Side-chain replacements in a nanobody designed against MobB

The target is molybdopterin-guanine dinucleotide biosynthesis protein MobB from Halalkalibacter wakoensis: MGQHRRILQVVGYQNSGKTTLMETLISRCSELGMKVATVKHHGHATPQTNEATGKDSVRHQQAGADMTAVEGGGSLQIHVKQPSWSLDDILKLYENFSPDVILVEGFKKAPYPKVVLLRGEEDVSLIETATNIECVITWGNVQSMQAQRHSFPIFSINSPSTYTDYILQKLSDEK

The starting binder is a nanobody: QVQLVESGGGLVQPGRSLRLSCAASGYTFSRRWMAWYRQAPGKQRELVASIFDSGSTKYADSVKGRFTISRDNGKNTVYLQMNSLKPEDTAVYYCNVILKDYWGQGTQVTVSS

A model of the two together, with the target as the first chain:
């Protein structure tokens, strides 16, 4: 583990509850006073134009800039186009800001500690391909999955305080 | 077992300074998230300051600019420098490993003329 990096992924298929869990974890970490950074893998979206970033930076992009930045009042927005971005590219950029925790929505194939959300038994193959699973949260039957003897705990989606506390405890542990 | 020992409290006049220390045994602070909390009589325990292994710090609004949290990993110790003390800072101060149920006995700080 990098000396000053704590990284946790939240993975699952569409509508598995990833965004809701991300929001809960961000809120809990922020309440503790942590500097929180986030990354989301957005596999289907085109780059958004952003009215809040100011119209002149969009004109710079339209004129051909590959990189644009807008700064004001201590807020910085950067737009960078290149053929591809890996999770590690993004994590390297974040090193400049020394976040206490980096929460990642998606990037299923990346090797970082992760929470896996399952919509039900139809998603179980995700457990078989994912690495570094801290826990699983399922909309489906918890008891049938617990009978399969995994190295990680399995929680019901309906027990949010329980799995949230577990995830935060794991995040607070070294490594 | 993990033991946290707070020290440095006492009775002081308003406007004076105190430095609290928190030393641990059975536990290494260097990569831990640490905090100072305080509890005045009849009130809930409240966060005063946090320090993370990244070096990031956070302060309650009521103490910003007056208090500084720091750590010495070589001595396995966390500090709270409290300047410009006010009567409302009177409380028992506790050191805590964030998200762990490891607390010391606390050290009393009393600010009174």
């Amino acid at each position: 583990m990098g000396q000053h990096r704590r990284i946790l992924q939240v993975v699952g298929y569409q509508n598995s509850g990833k965004t809701t869990l991300m929001e809960t974890l961000i809120s809990r970490c922020s309440e503790l006073g942590m500097k929180v950074a986030t990354v989301k893998h957005h596999g289907h979206a085109t780059p958004q134009t952003n009215e809040a970033t100011g119209k002149d930076s969009v004109r710079h992009q339209q004129a051909g800039a590959d990189m644009t930045a807008v700064e004001g009042g201590g807020s910085l927005q950067i737009h960078v186009k290149q053929p591809s971005w890996s999770l590690d590219d993004i994590l390297k950029l974040y090193e400049n800001f020394s976040p206490d925790v980096i929460l990642v929505e998606g990037f299923k194939k990346a090797p970082y500690p992760k929470v896996v959300l399952l919509r039900g038994e139809e998603d179980v193959s995700l457990i078989e391909t994912a690495t570094n699973i801290e826990c699983v949260i399922t909309w489906g039957n918890v008891q049938s999955m617990q009978a399969q003897r995994h190295s990680f705990p399995i929680f019901s989606i309906n027990s949010p305080s329980t799995y949230t506390d577990y995830i935060l405890q794991k995040l607070s542990d070294e490594k | 077992q993990v033991q946290l020992v707070e020290s440095g409290g006492g009775l002081v006049q308003p406007g004076r300074s105190l430095r609290l220390s928190c030393a641990a045994s059975g536990y290494t602070f260097s990569r831990r998230w640490m905090a100072w909390y305080r509890q005045a009589p009849g009130k809930q325990r409240e966060l005063v300051a946090s320090i993370f292994d990244s070096g990031s710090t956070k302060y309650a609004d009521s103490v910003k600019g007056r208090f500084t949290i720091s750590r010495d990993n070589g001595k396995n110790t966390v500090y709270l420098q409290m300047n410009s003390l006010k009567p409302e800072d009177t409380a028992v101060y506790y050191c805590n490993v964030i998200l762990k149920d490891y607390w010391g006995q606390g050290t009393q700080v009393t600010v009174s003329s």

The target's site combines helical residues, including L32 and the stretch from L168 to D173, with loop residues such as R6, G33, M34 and D100. Each chain is numbered sequentially, without an antibody numbering scheme. All structures and binding outcomes here come from computation, not measurement. Each variant is made from the running best, initially the starting binder, and compared with it.

How is the thermodynamic favourability of binding affected by replacing W with F at position 33, in CDR1?

Result: It is predicted to fall sharply. The binder's W33 rests against the target's R6, M34, L171 and S172, and with F no reliable complex emerges. The smaller ring probably cannot cover this broad, largely nonpolar patch.

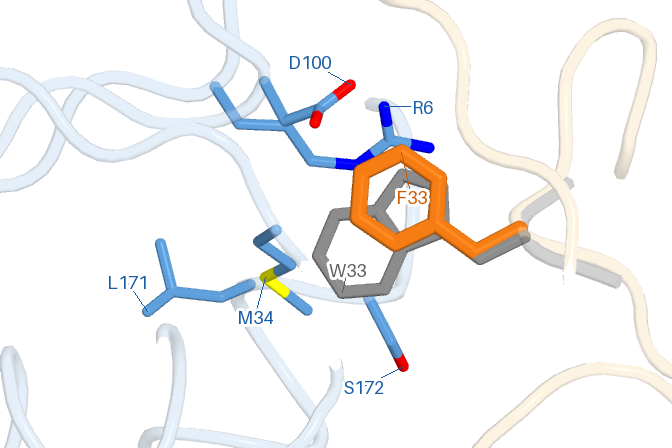
W to F at position 33 near target R6, M34, L171 and S172, with the old side chain gray, the new one orange and target residues blue. In every panel, a dashed line is a polar contact in that particular model; only those that persist from model to model count as bonds in the text.

Is K to P at position 100, in CDR3, likely to strengthen binding?

Result: No, it probably weakens it greatly. The binder's K100 hydrogen-bonds to target Q169 and S172 and forms a salt bridge with D173. Proline offers neither a charge nor a hydrogen-bond donor and may distort the loop. The variant's placement is uncertain.

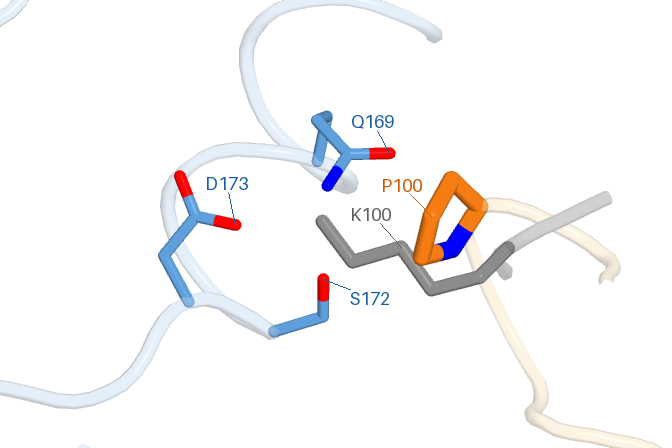
K to P at position 100, with target Q169, S172 and D173.

Would you expect R to P at position 32, in CDR1, together with F to Y at position 52, in CDR2, to destabilise the complex?

Result: No, its stability likely stays about the same. Binder position 32 only grazes the target either way. Y52 keeps the ring's contacts with target G33, M34 and D100 and adds a hydrogen bond to the backbone of L32. However, hydrogen bonds to target Q169 disappear, and binder D53 approaches the like-charged target D100. Gains and losses may cancel, and the starting binder remains the running best.

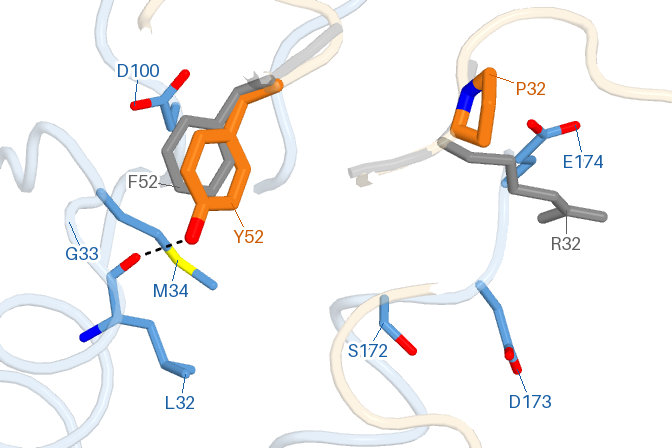
R to P at position 32 and F to Y at position 52, with target L32, G33, M34, D100 and E174.

Would the variant with L to R at position 99, in CDR3, bind less well than the running best?

Result: Yes, far less well in the prediction, which finds no dependable arrangement. The binder's L99 nestles against target L32, L168 and S172. A charged group is probably costly to bury among those leucines.

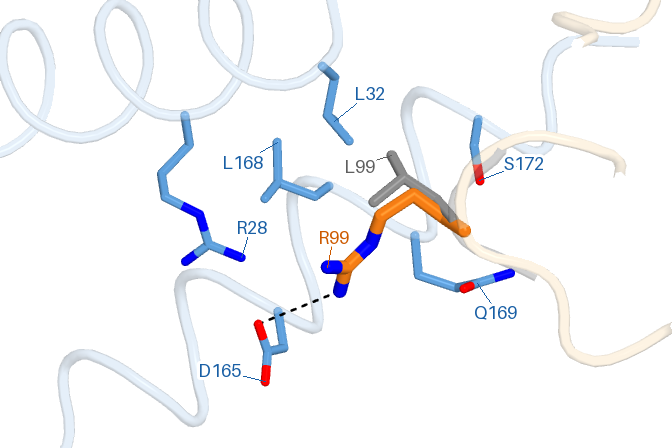
L to R at position 99, with target L32, L168, Q169 and S172.

Does K to W at position 58, in CDR2, leave the target bound more firmly?

Result: Yes, more firmly, as modelled. Both side chains lie against target G33, where the absence of a side chain may suit a flat ring. Elsewhere, binder L47 meets target L32, binder S50 hydrogen-bonds to that leucine's backbone, and binder R32 pairs with target E174, although binder K100 loses its bond to Q169. The benefit may come partly from this resettling. W58 is carried forward.

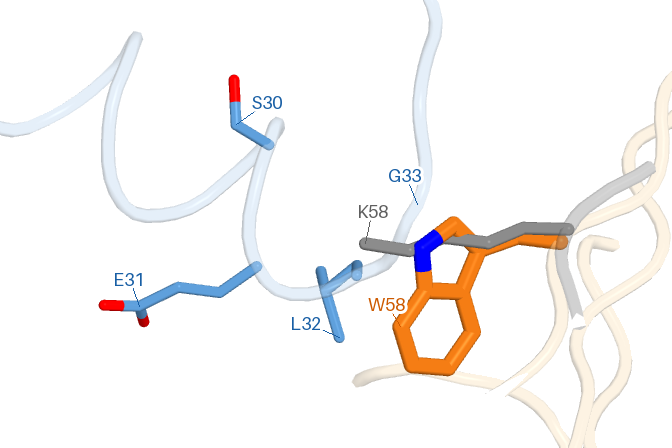
K to W at position 58, with target E31, L32 and G33.

What happens to the favourability of binding with S to V at position 50 and F to L at position 52, both in CDR2?

Result: It is computed to drop steeply, and the complex is poorly defined. Valine lacks the hydroxyl suited to bonding with the backbone of target L32, and leucine removes the ring lying over target G33, M34 and D100. Either loss could be responsible.

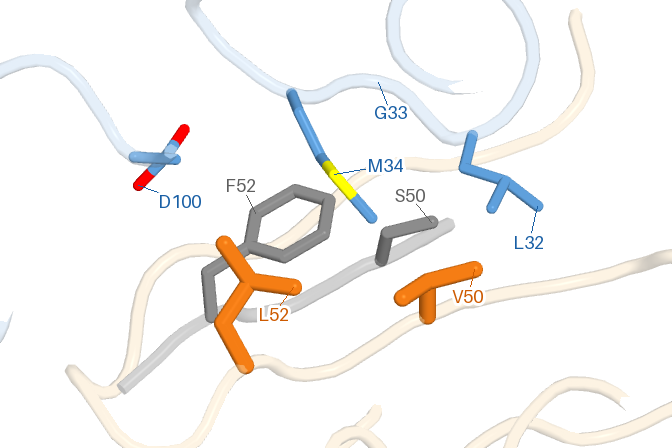
S to V at position 50 and F to L at position 52, with target L32, G33, M34 and D100.

Is F to V at position 52, on its own, likely to strengthen binding?

Result: No, it probably weakens it severely. No trustworthy placement is found. Short, branched valine presumably cannot span target G33, M34 and D100 as the ring does.

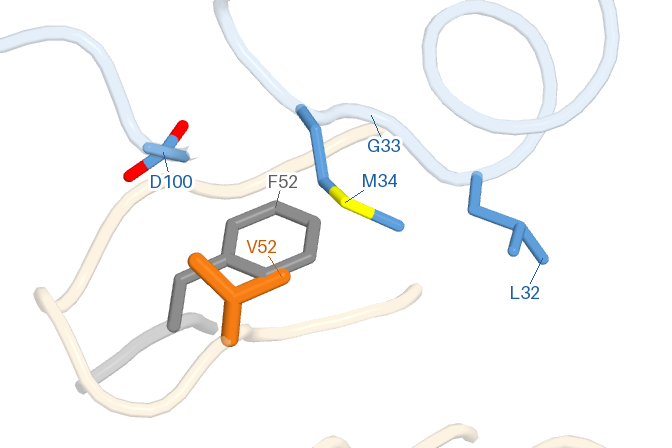
F to V at position 52, with target G33, M34 and D100.

Would you expect D to N at position 53, in CDR2, together with L to F at position 99 to destabilise the complex?

Result: No, the complex is likely stabilised. Binder N53 trades a salt bridge with target R6 for contact with H4 and a hydrogen bond to its backbone. Binder F99 keeps target L32, L168 and S172 and also reaches C29 and M34, while binder R32 loses its pairing with E174. Fuller occupation of the nonpolar pocket is a plausible cause, though neither replacement is tested alone. Both are carried forward.

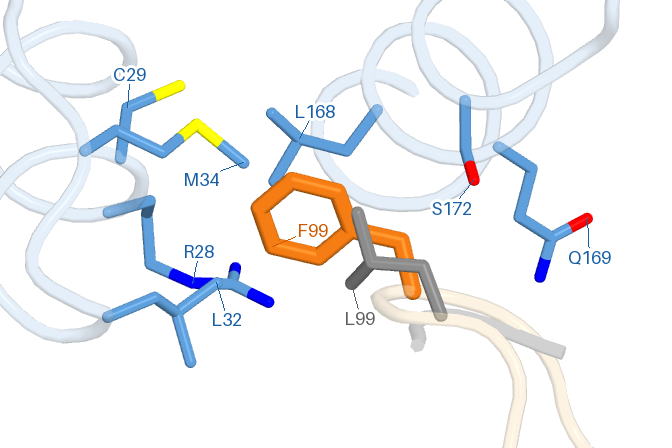
L to F at position 99, with target C29, L32, M34, L168 and S172.

Would the variant with R to E at position 32 and W to R at position 58 bind less well than the running best?

Result: Yes, it is expected to bind much less well, with no clear docking position. Binder R32 now pairs with target D173, which glutamate would tend to repel. Arginine at 58 also removes the ring against target L32 and G33. The two effects cannot be separated.

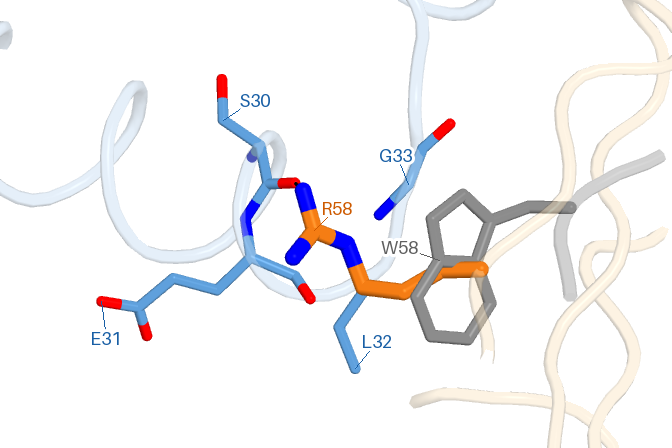
W to R at position 58, with target E31, L32 and G33.

Do T to Q at position 28, in CDR1, and F to H at position 99 leave the target bound more firmly?

Result: No, far less firmly by prediction, and the geometry is unreliable. Binder T28 has no consistent contact, whereas F99 sits among target C29, L32, M34 and L168. Polar histidine in that pocket is the likelier culprit, though this is not isolated.

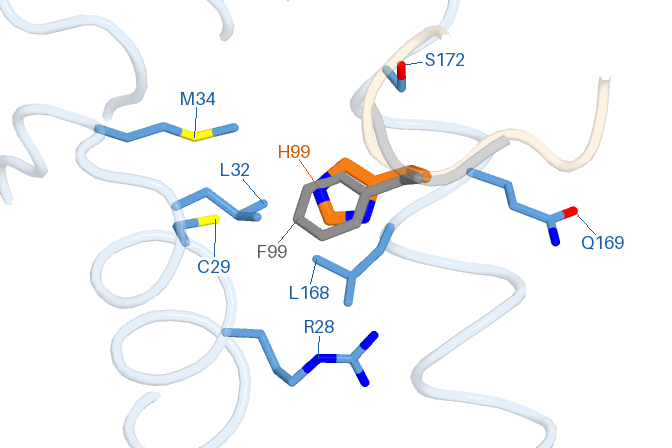
F to H at position 99, laid onto the earlier design's pose, with target C29, L32, M34 and L168.

How is the favourability of binding affected by W to R at position 33 together with F to I at position 99?

Result: It goes far down in the calculation, which settles on no convincing complex. Arginine would bring a positive charge beside target R6, and isoleucine may fill the pocket at target L32 and L168 less well. Both remove aromatic rings, and either could account for the drop.

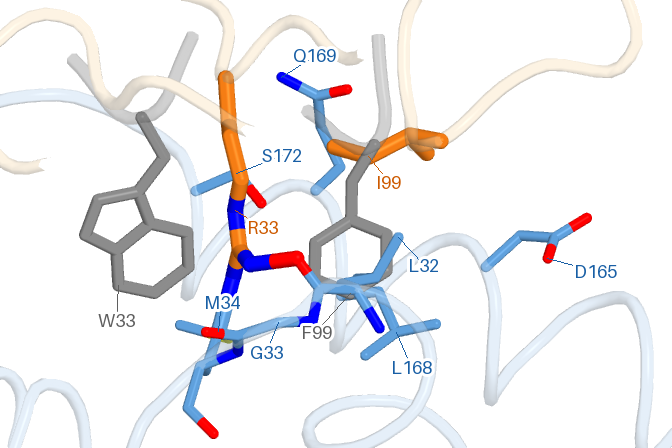
W to R at position 33 and F to I at position 99, with target L32, M34, L168 and S172.

Is S to Y at position 50 likely to strengthen binding?

Result: No, it probably weakens it greatly, leaving the binder's placement in doubt. Small S50 hydrogen-bonds to the backbone of target L32. Tyrosine also has a hydroxyl, but carries it on a ring that is probably too bulky here.

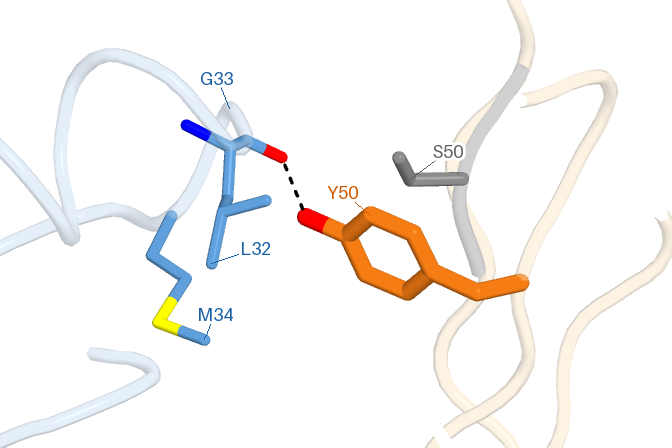
S to Y at position 50, with target L32, G33 and M34.

Would you expect S to N at position 56, in CDR2, to destabilise the complex?

Result: No, the complex is likely stabilised. Binder N56 keeps serine's hydrogen bond to target D100, fits against that residue and adds a bond to the backbone of target S98. The longer amide seems able to bridge these loop residues. N56 is carried forward.

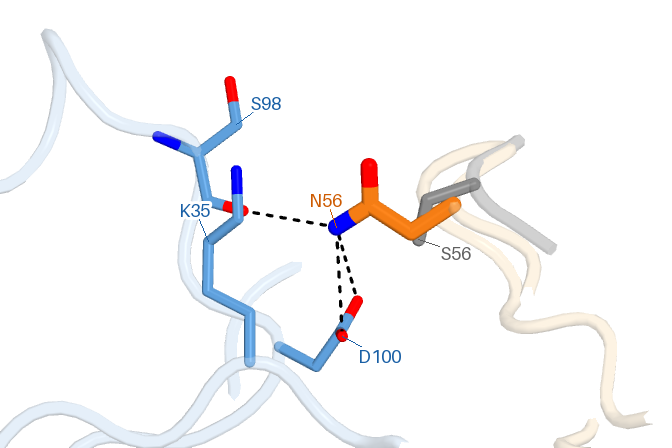
S to N at position 56, with target K35, S98 and D100.

Would the variant with N to D at position 53 and S to T at position 54, both in CDR2, bind less well than the running best?

Result: No, it is predicted to bind better. Both positions leave target H4. Binder D53 restores the salt bridge with target R6, while T54 keeps the hydrogen bond to target D100 and sits snugly against it. Either the charge pair or the added methyl group could help, and both replacements are carried forward.

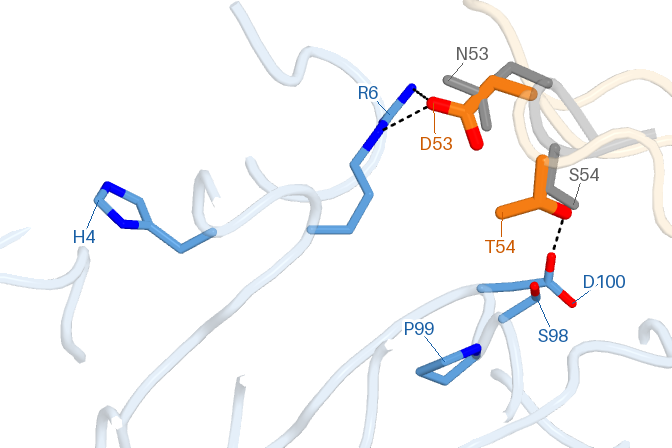
N to D at position 53 and S to T at position 54, with target H4, R6 and D100.

Do N to Q at position 56 and K to N at position 100 leave the target bound more firmly?

Result: No, much less firmly in the model. Binder Q56 retains the hydrogen bonds to target S98 and D100 but loses the close fit against D100. Neutral N100 gives up the salt bridge with target D173 and finds no lasting partner. Binder F99 also slips away from target C29, and new contacts with target L32 apparently do not compensate.

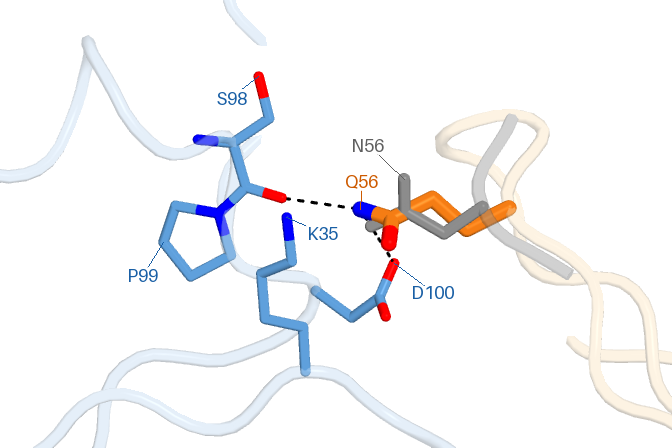
N to Q at position 56, with target S98, P99 and D100.

What happens to the favourability of binding with R to G at position 31, in CDR1, and S to F at position 50?

Result: It is predicted to fall a long way, with no credible complex. Binder R31 bonds to target R6 through its backbone, which glycine could still do, albeit with a looser loop. Phenylalanine at 50 may crowd target L32, as tyrosine seems to, but its share is unknown.

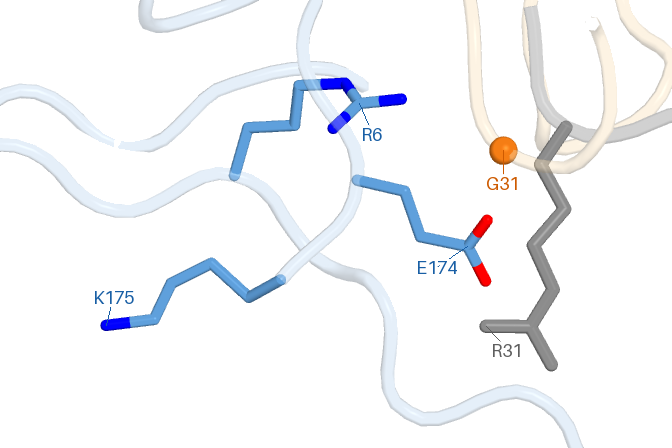
R to G at position 31, with target R6, E174 and K175.

Are F to R at position 52 and D to W at position 53 likely to strengthen binding?

Result: No, they probably weaken it drastically, and the bound arrangement is uncertain. The binder loses both its ring over target G33 and M34 and its charge partner for R6. Any attraction between arginine and target D100 seems insufficient to make up for this.

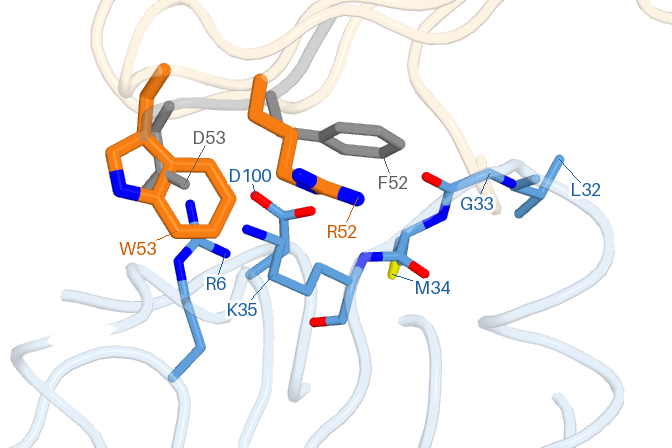
F to R at position 52 and D to W at position 53, laid onto the earlier design's pose, with target R6, G33, M34 and D100.

Would you expect D to P at position 53 to destabilise the complex?

Result: Yes, it is likely to be strongly destabilised, and no firm placement emerges. The salt bridge with target R6 cannot form. Since an earlier running best has neutral N53, proline's constraint on the CDR2 backbone probably matters too.

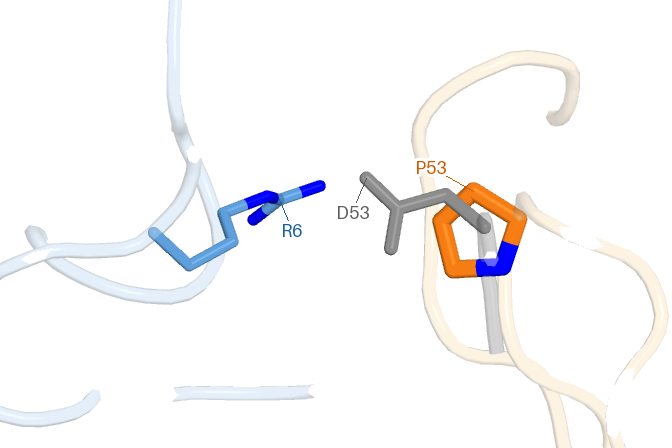
D to P at position 53, laid onto the earlier design's pose, with target R6.

The best design overall carries T54, N56, W58 and F99, with position 53 back at its original D. It has a confidently modelled interface and is predicted to bind far better than the starting binder: QVQLVESGGGLVQPGRSLRLSCAASGYTFSRRWMAWYRQAPGKQRELVASIFDTGNTWYADSVKGRFTISRDNGKNTVYLQMNSLKPEDTAVYYCNVIFKDYWGQGTQVTVSS

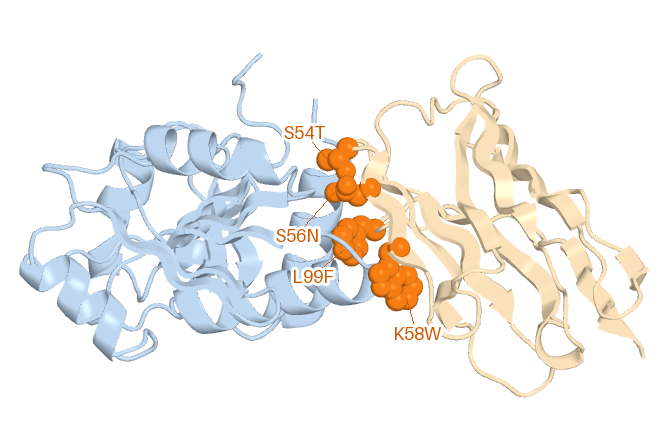
The whole final complex, with the target pale blue, the binder pale orange and the side chains that differ from the start as orange spheres.

For this target, the predictions favour an aromatic core. Binder W33 covers target R6, M34 and L171, F52 and W58 lie against target G33, and F99 fills the pocket lined by C29, L32, M34 and L168. Tyrosine also appears tolerable at 52.

Around that core, they favour compact polar side chains and matched charges. Binder S50 bonds to the backbone of target L32, T54 and N56 engage target D100, D53 faces target R6, and R32 and K100 face target D173. The predictions argue against smaller side chains at binder positions 33 and 52, bulk at 50, charge or polarity at 99, and proline at 53 or 100. Preferences drawn only from paired replacements are the least certain.